The target is a cold-shock domain family protein from Enterococcus.

Target sequence: MKTGTVKSFNHKRGYGFIIAEDGSEIFVHQTGICMPGFRKLLEGQAVEYETAEYEGRTKAVNVTVIE

Starting nanobody, numbered sequentially along the chain: QVQLQESGGGLVQPGGSLRLSCAASGFTFSDDAMYWVRQAPEKGLEWVSTILSKTGQGYYKDSVKGRFTVSRDNAKNTLYLQMNSLKPEDAAQYYCAKRDEERDPYPRGPNNFDYRGQGTQVTVSS

Predicted structure:
Amino acid sequence: MKTGTVKSFNHKRGYGFIIAEDGSEIFVHQTGICMPGFRKLLEGQAVEYETAEYEGRTKAVNVTVIE
Amino acid sequence: QVQLQESGGGLVQPGGSLRLSCAASGFTFSDDAMYWVRQAPEKGLEWVSTILSKTGQGYYKDSVKGRFTVSRDNAKNTLYLQMNSLKPEDAAQYYCAKRDEERDPYPRGPNNFDYRGQGTQVTVSS
């Protein structure tokens, strides 16, 4: 489980980016967010997440907002 | 057209301070996260800091935490980096940078930026 910060989330397109500890940015699709009901993130939120590989690309999965 | 112009570099003693500035134009500065990166001779580009657009929160490479402070003035379209307690290993060409927020949503590496300025030199010597 890794920690990061939400850089941005495009509510209409359903994706955003998380700032990793090394300054890299990791794509997150709304389906990778672990929250029932609605799946969106807000700039500056602290998150926990895992990485997954899909077609040679890295994305964030199991994303959970932490306080 | 995106334009970024860094300034404020110079020669400083170890333990000294400098404040870098970056004048931005050609885009809506207040909408974008901004970055400081640096490059020492014969080395690759190194991420230093990120500052978010809305919250203004700064994030830092571990080796500069507690010594560097990133800030922005959206009214002046200017990005700042306050560098304190400078060490010889901080000597580098410093660039402000941004990523194209409208690009393809593929993952980005820590040293992959779409735009940067010409840079400003920071030299730390006894």
């Amino acid at each position: 489980m890794k920690t990061g910060t939400v850089k941005s989330f495009n509510h209409k397109r359903g994706y955003g980016f998380i700032i990793a500890e090394d300054g890299s940015e990791i794509f997150v699709h709304q389906t990778g967010i672990c929250m029932p009901g609605f799946r969106k993130l807000l700039e500056g939120q602290a998150v926990e997440y895992e990485t997954a590989e899909y077609e040679g690309r890295t994305k964030a999965v199991n994303v959970t907002v932490i306080e | 057209q995106v334009q970024l112009q860094e300034s404020g570099g110079g020669l400083v003693q170890p333990g000294g301070s400098l404040r870098l500035s970056c004048a931005a134009s050609g885009f809506t500065f207040s909408d974008d996260a901004m970055y400081w990166v640096r490059q020492a001779p014969e080395k690759g580009l190194e991420w230093v800091s990120t500052i978010l657009s809305k919250t203004g929160q700064g994030y830092y490479k571990d080796s500069v935490k507690g010594r560097f402070t990133v800030s922005r003035d959206n009214a002046k379209n200017t990005l700042y980096l306050q560098m304190n307690s400078l060490k010889p290993e901080d000597a580098a060409q410093y660039y402000c940078a941004k990523r194209d927020e409208e690009r393809d949503p593929y993952p980005r590496g820590p040293n992959n930026f779409d735009y940067r300025g010409q840079g400003t030199q920071v030299t730390v010597s006894s």

All structures here are computer models, and every effect on binding is predicted from them rather than measured.

The first trial makes T55Y/R103F/P107H in the binder. T55 in CDR2 rests against target E43 and has a backbone hydrogen bond to it; in CDR3, R103 has no stable partner and P107 grazes target E25 and T58. The combination is computed to be neutral, so the starting design stays. Y55 only brushes E43, and neither F103 nor H107 engages, though new contacts from nearby residues to target F17 may compensate.

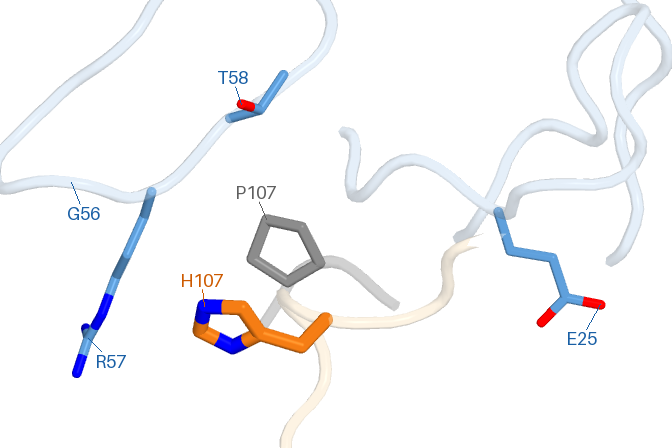
P107H near target E25, R57 and T58, with the old side chain gray, the new one orange and target residues blue. The close-ups each come from a single predicted structure, whose polar contacts are dashed; the text follows the consensus of the predictions, so the two can differ.

Y35P/L52F changes Y35 in CDR1, which hydrogen-bonds to target K7 and E25, and L52 in CDR2, which lies against target K7 and E43. Predicted binding hardly moves, and the pair is dropped. P35 loses touch with the target, while F52 spreads over its T5, I19, E43 and G44. The broader ring may offset the lost hydrogen bonds.

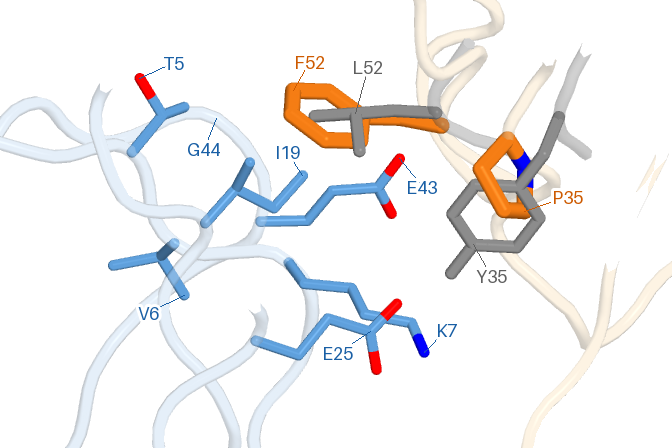
L52F and Y35P among target T5, K7, I19, E25, E43 and G44.

E101A removes a CDR3 carboxylate that forms a salt bridge with target K7. The mutation is predicted to weaken binding and is not kept. The binder can no longer be placed reliably, which suggests that pairing with this lysine helps anchor the loop.

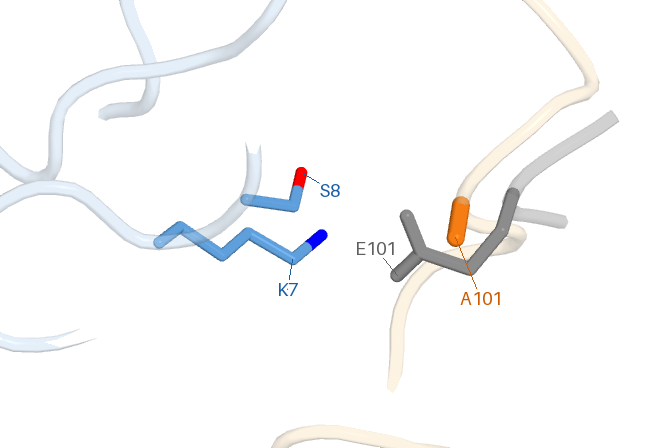
E101A beside target K7 and S8.

Y35H/P107S replaces the tyrosine bonded to target K7 and E25, along with the proline skimming target E25 and T58. The calculation has no real preference, so the starting design stands. H35 only just reaches E25, and S107 finds no lasting partner. The tyrosine's hydrogen bonds appear dispensable.

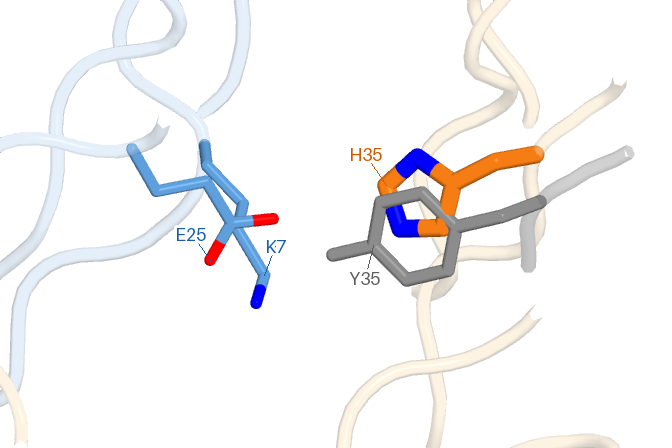
Y35H with target K7 and E25.

In D32Y/P107E, the CDR1 aspartate has no regular contact to lose, and the CDR3 proline has only its light touch on target E25 and T58. The result is computed to be neutral, and neither mutation is retained. Neither new side chain settles on the target, which probably explains why the changes in charge matter so little.

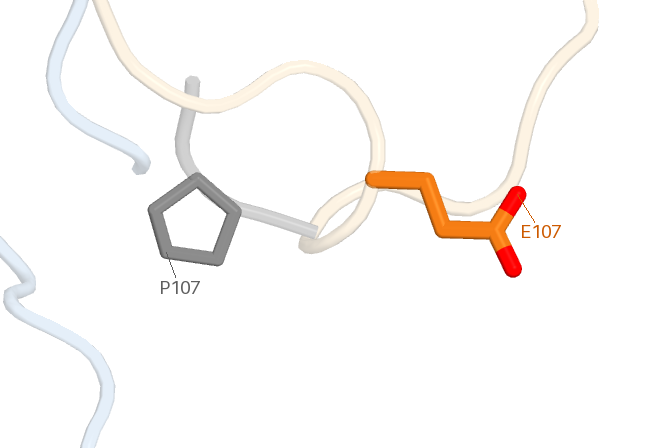
P107E, with the old binder laid onto the new pose and no target residue close enough to draw.

K54R alters a CDR2 residue that leans on target E43 and has a backbone hydrogen bond to it. Predicted binding is essentially unchanged, and lysine stays. Arginine makes the same contacts, as one might expect when the charge is conserved and the bond involves the main chain.

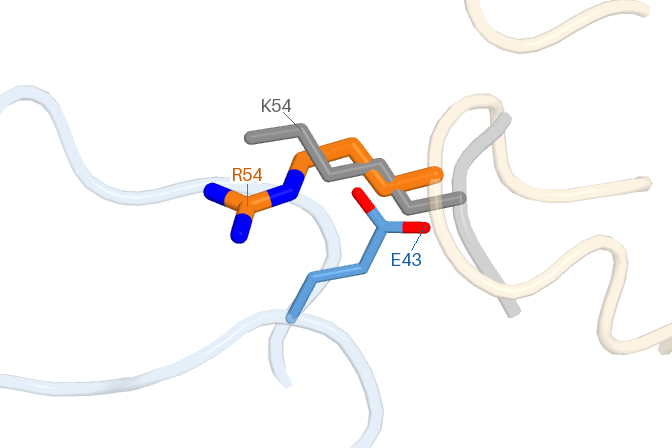
K54R next to target E43.

Y35R puts a positive charge where the tyrosine hydrogen-bonds to target K7 and E25. It is neither favored nor disfavored by the calculation and is set aside. R35 forms a salt bridge with E25, but the binder loses some packing on target I19 and Y15, and its R108 approaches the similarly charged target R57. These effects may cancel.

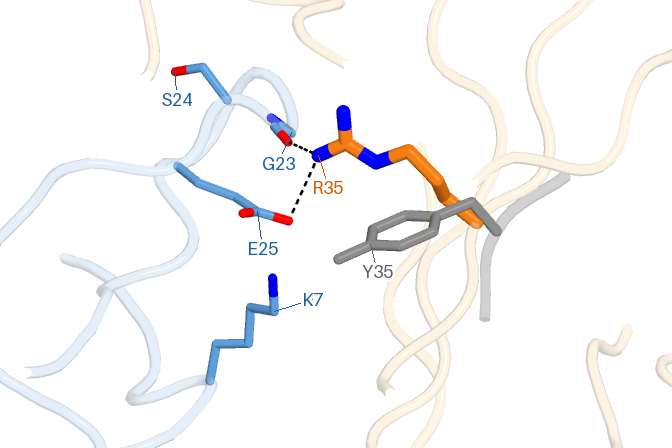
Y35R with target K7, G23, S24 and E25.

Y106E/P110L changes two CDR3 residues that sit against target R57 and S24, respectively. The pair is computed to make little difference and is not adopted. E106 forms no stable contact, despite a charge that would complement R57, and L110 merely grazes target D22. The original contacts seem to contribute little in this pose.

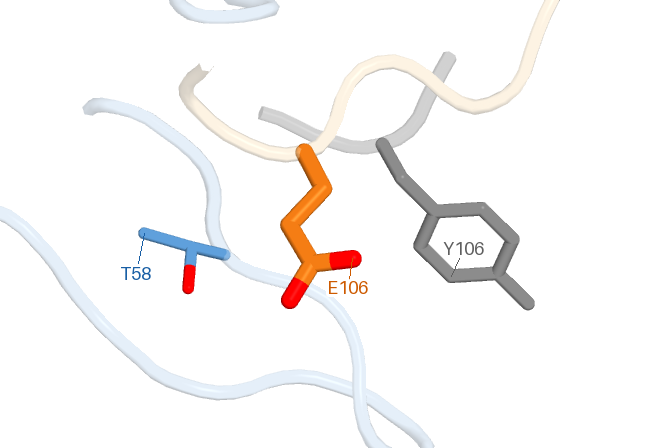
Y106E near target T58, with the old binder laid onto the new pose.

D104Y puts an aromatic ring in place of a CDR3 aspartate that has no consistent target contact. It is computed to be favorable and becomes the best design so far. Y104 has no consistent contact either, although binder E102 now lies against target R13. The effect may be indirect, through the loop's shape or charge, since the tyrosine's own contacts do not explain it.

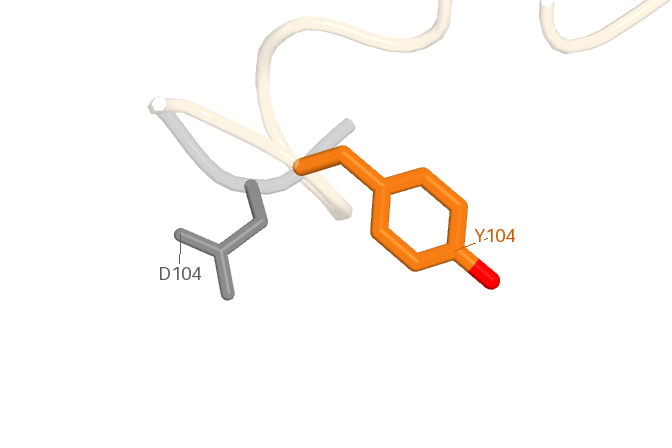
D104Y, with no target residue near enough to be shown.

On that background, L52R introduces a charge where leucine nestles against target K7 and E43. The mutation is strongly disfavored by the calculation and is discarded. No dependable pose emerges. Arginine could in principle pair with E43, but repulsion from K7 may dominate at a site that has accommodated nonpolar leucine and phenylalanine.

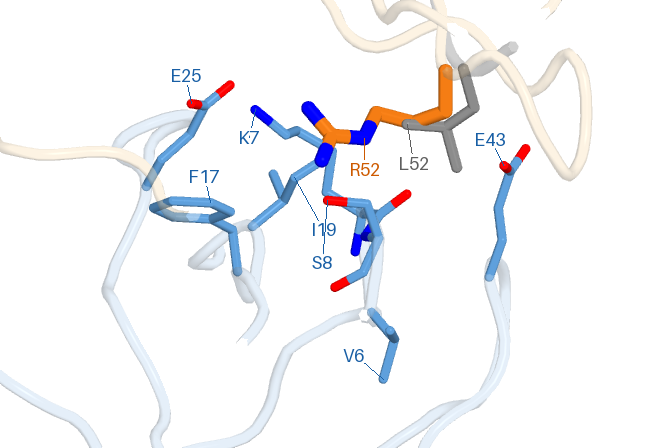
L52R laid onto the earlier design's pose, near target K7, I19, E25 and E43.

A33D/Y35N/E101A changes three binder residues around target K7. A33 in CDR1 touches it, Y35 hydrogen-bonds to it and to target E25, and E101 forms the salt bridge while now also contacting target Y15 and F17. The set is predicted to weaken binding greatly and is rejected. The complex has no well-defined arrangement. E101A, already unfavorable alone, is a likely contributor, but the shares of the other mutations cannot be separated.

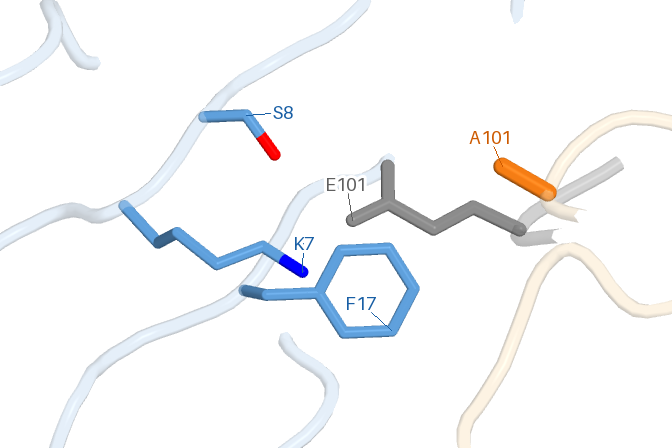
E101A laid onto the earlier design's pose, with target K7, S8 and F17.

Y35L/L52D removes the hydroxyl that bonds to target K7 and E25 and puts an acid where leucine meets target K7 and E43. This is computed to be highly unfavorable, leaving D104Y as the best design so far. The binder's placement becomes uncertain. Because position 35 has accepted several replacements, suspicion falls on the charge at 52, though this trial does not isolate it.

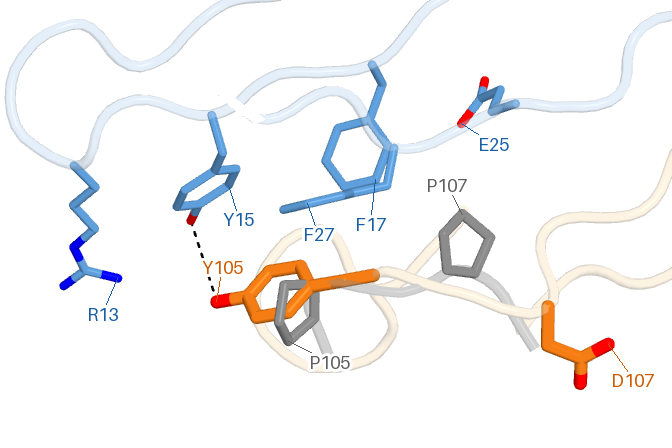
L52D and Y35L laid onto the earlier design's pose, around target K7, I19, E25 and E43.

In S53R/P105Y/P107D, the CDR2 serine hydrogen-bonds to target E43, while in CDR3 P105 rests on target Y15 and F27, and P107 now on target F17 and E25. Predicted binding stays about level, and the set is not kept. Y105 covers all three aromatic residues and hydrogen-bonds to Y15. However, R53 retains only the backbone bond and D107 disengages, so gains and losses plausibly balance.

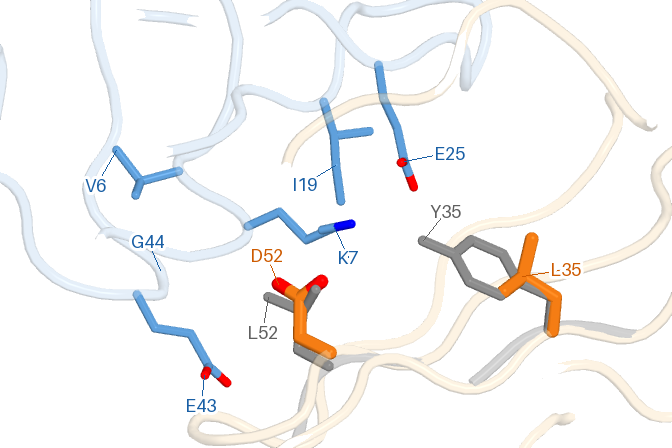
P105Y and P107D with target R13, Y15, F17, E25 and F27.

E101Y replaces the glutamate that pairs with target K7, has a backbone bond to target Y15, and touches target F17 close to the acidic E25. The calculation strongly disfavors it, so glutamate stays. No trustworthy pose is found. A ring might seem suited to F17, but the alanine and tyrosine results together suggest that the negative charge is what matters.

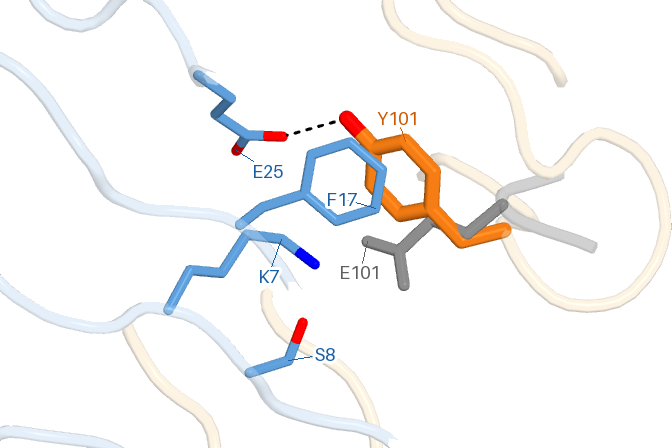
E101Y among target K7, S8, F17 and E25.

Y59D/E102D/P107S changes a CDR2 tyrosine lying on target T5 and I19, the CDR3 glutamate paired with target R13, and the proline against target F17 and E25. The combination is predicted to strengthen binding, and all three mutations join D104Y. D59 keeps only a faint touch and D102 has no steady partner, but S107 hydrogen-bonds to the backbone of target F27 and T58, and binder Y106 gains a hydrogen bond to target R57. These bonds may secure CDR3. Serine cannot take sole credit, particularly as it made no such bonds when tried with Y35H.

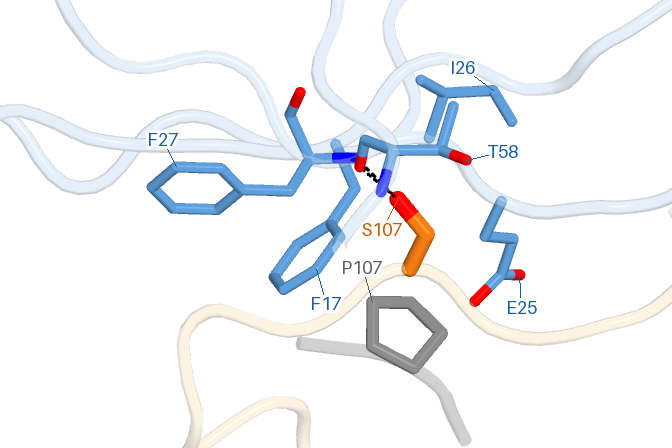
P107S with target F17, E25, I26, F27 and T58.

S53N/G56N/Y104H alters two CDR2 residues at target E43, the serine making a backbone bond and the glycine just reaching it, plus the tyrosine that now skims target F17. The set is computed to be neutral and is left behind. Both asparagines only brush E43, and H104 remains at the edge of F17. Contacts come and go elsewhere, with no clear explanation for the balance.

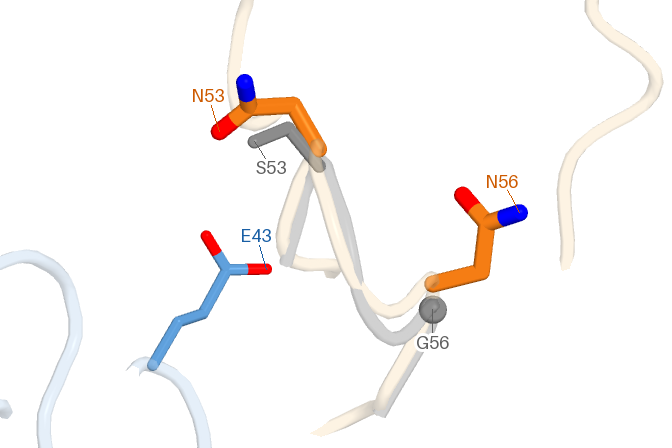
S53N and G56N beside target E43.

R99E/R108G changes two CDR3 arginines that hold target E25, R99 by a salt bridge and R108 by a hydrogen bond between backbones. The pair is predicted to weaken binding sharply and is dropped. The models give no reliable pose. E99 would probably repel E25, and glycine may loosen the backbone pairing, so either or both could be responsible.

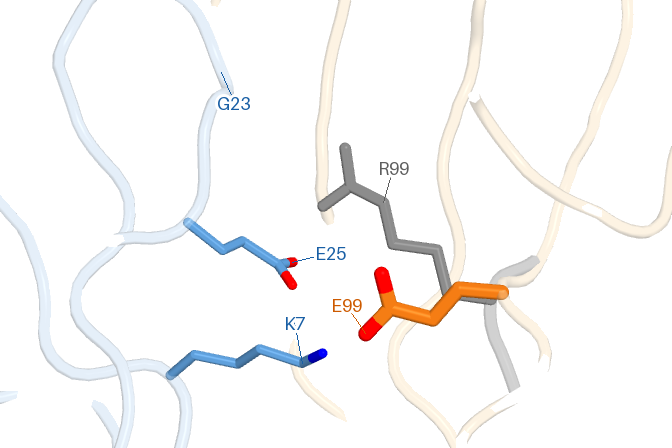
R99E laid onto the earlier design's pose, near target K7, G23 and E25.

G56T/P105G adds a side chain to the CDR2 glycine bordering target E43 and removes the CDR3 proline ring resting on target F27. It is strongly favored by the calculation and becomes the best design so far. T56 still makes only slight contact, whereas G105 forms a backbone hydrogen bond with target R57. Binder Y104 now lies against target Y15, and binder R99 bonds to the backbone of target G23. Glycine's flexibility may let CDR3 settle differently, although neither mutation is tested alone.

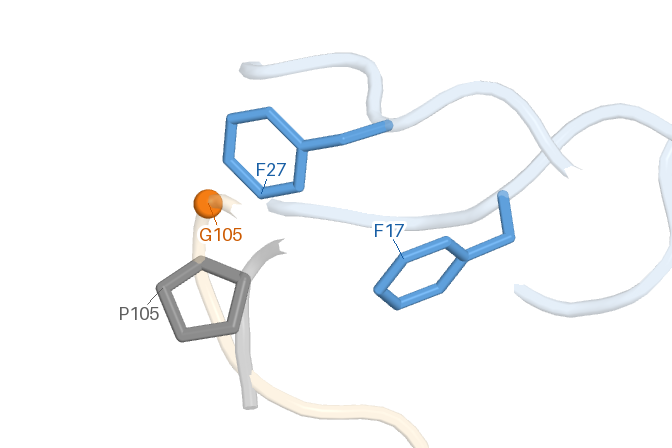
P105G near target F17 and F27.

D102E lengthens a CDR3 aspartate that by now forms a salt bridge with target K7 and touches target F17. Predicted binding is much the same, so aspartate stays. E102 preserves both contacts and adds a hydrogen bond to target S8, while binder R99 loses its salt bridge to target E25. Either acid appears to serve here.

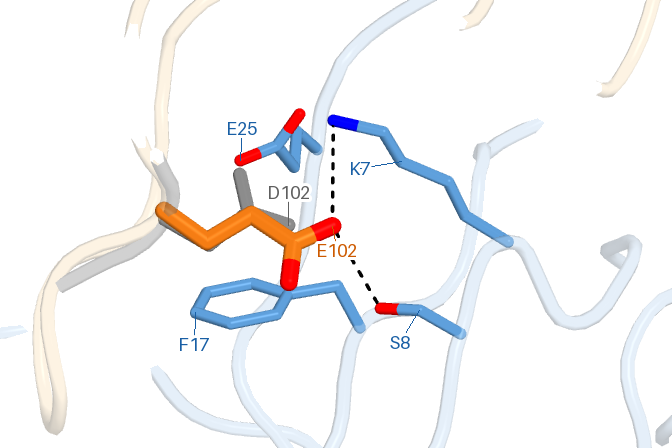
D102E with target K7, S8, F17 and E25.

The best design overall carries G56T/Y59D/E102D/D104Y/P105G/P107S. It is computed to be far more favorable than the start, with moderate confidence in the modelled interface.

Final sequence: QVQLQESGGGLVQPGGSLRLSCAASGFTFSDDAMYWVRQAPEKGLEWVSTILSKTTQGDYKDSVKGRFTVSRDNAKNTLYLQMNSLKPEDAAQYYCAKRDEDRYGYSRGPNNFDYRGQGTQVTVSS

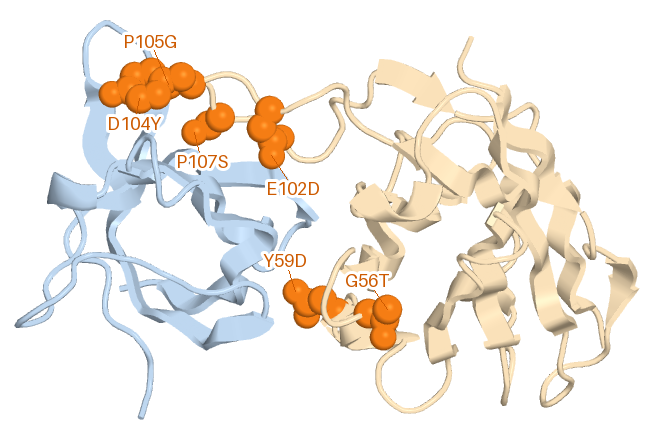
The whole final complex, with the target pale blue, the binder pale orange and side chains that differ from the start as orange spheres.

Against this target, the predictions favor a binder that answers the charges of target K7 and E25. An acidic CDR3 residue pairs with K7, initially E101 and finally D102, while binder R99 forms a salt bridge with E25 and binder R108 holds its backbone. In CDR2, they favor a nonpolar side chain at 52, with residues 53 to 55 making backbone hydrogen bonds to target E43.

The favored CDR3 also lays the Y104 ring against target Y15, F27 and H29, reaches target R57 through G105 and Y106, and uses the small polar S107 to bond to the backbone of target F27 and T58. Of these residues, only Y104 has a predicted benefit shown in isolation. Binder position 35 accepts varied side chains, and extra contacts do not by themselves bring a computed gain. The predictions argue against removing the acid at 101, placing a charge at 52, or reversing the charge at 99 while putting glycine at 108.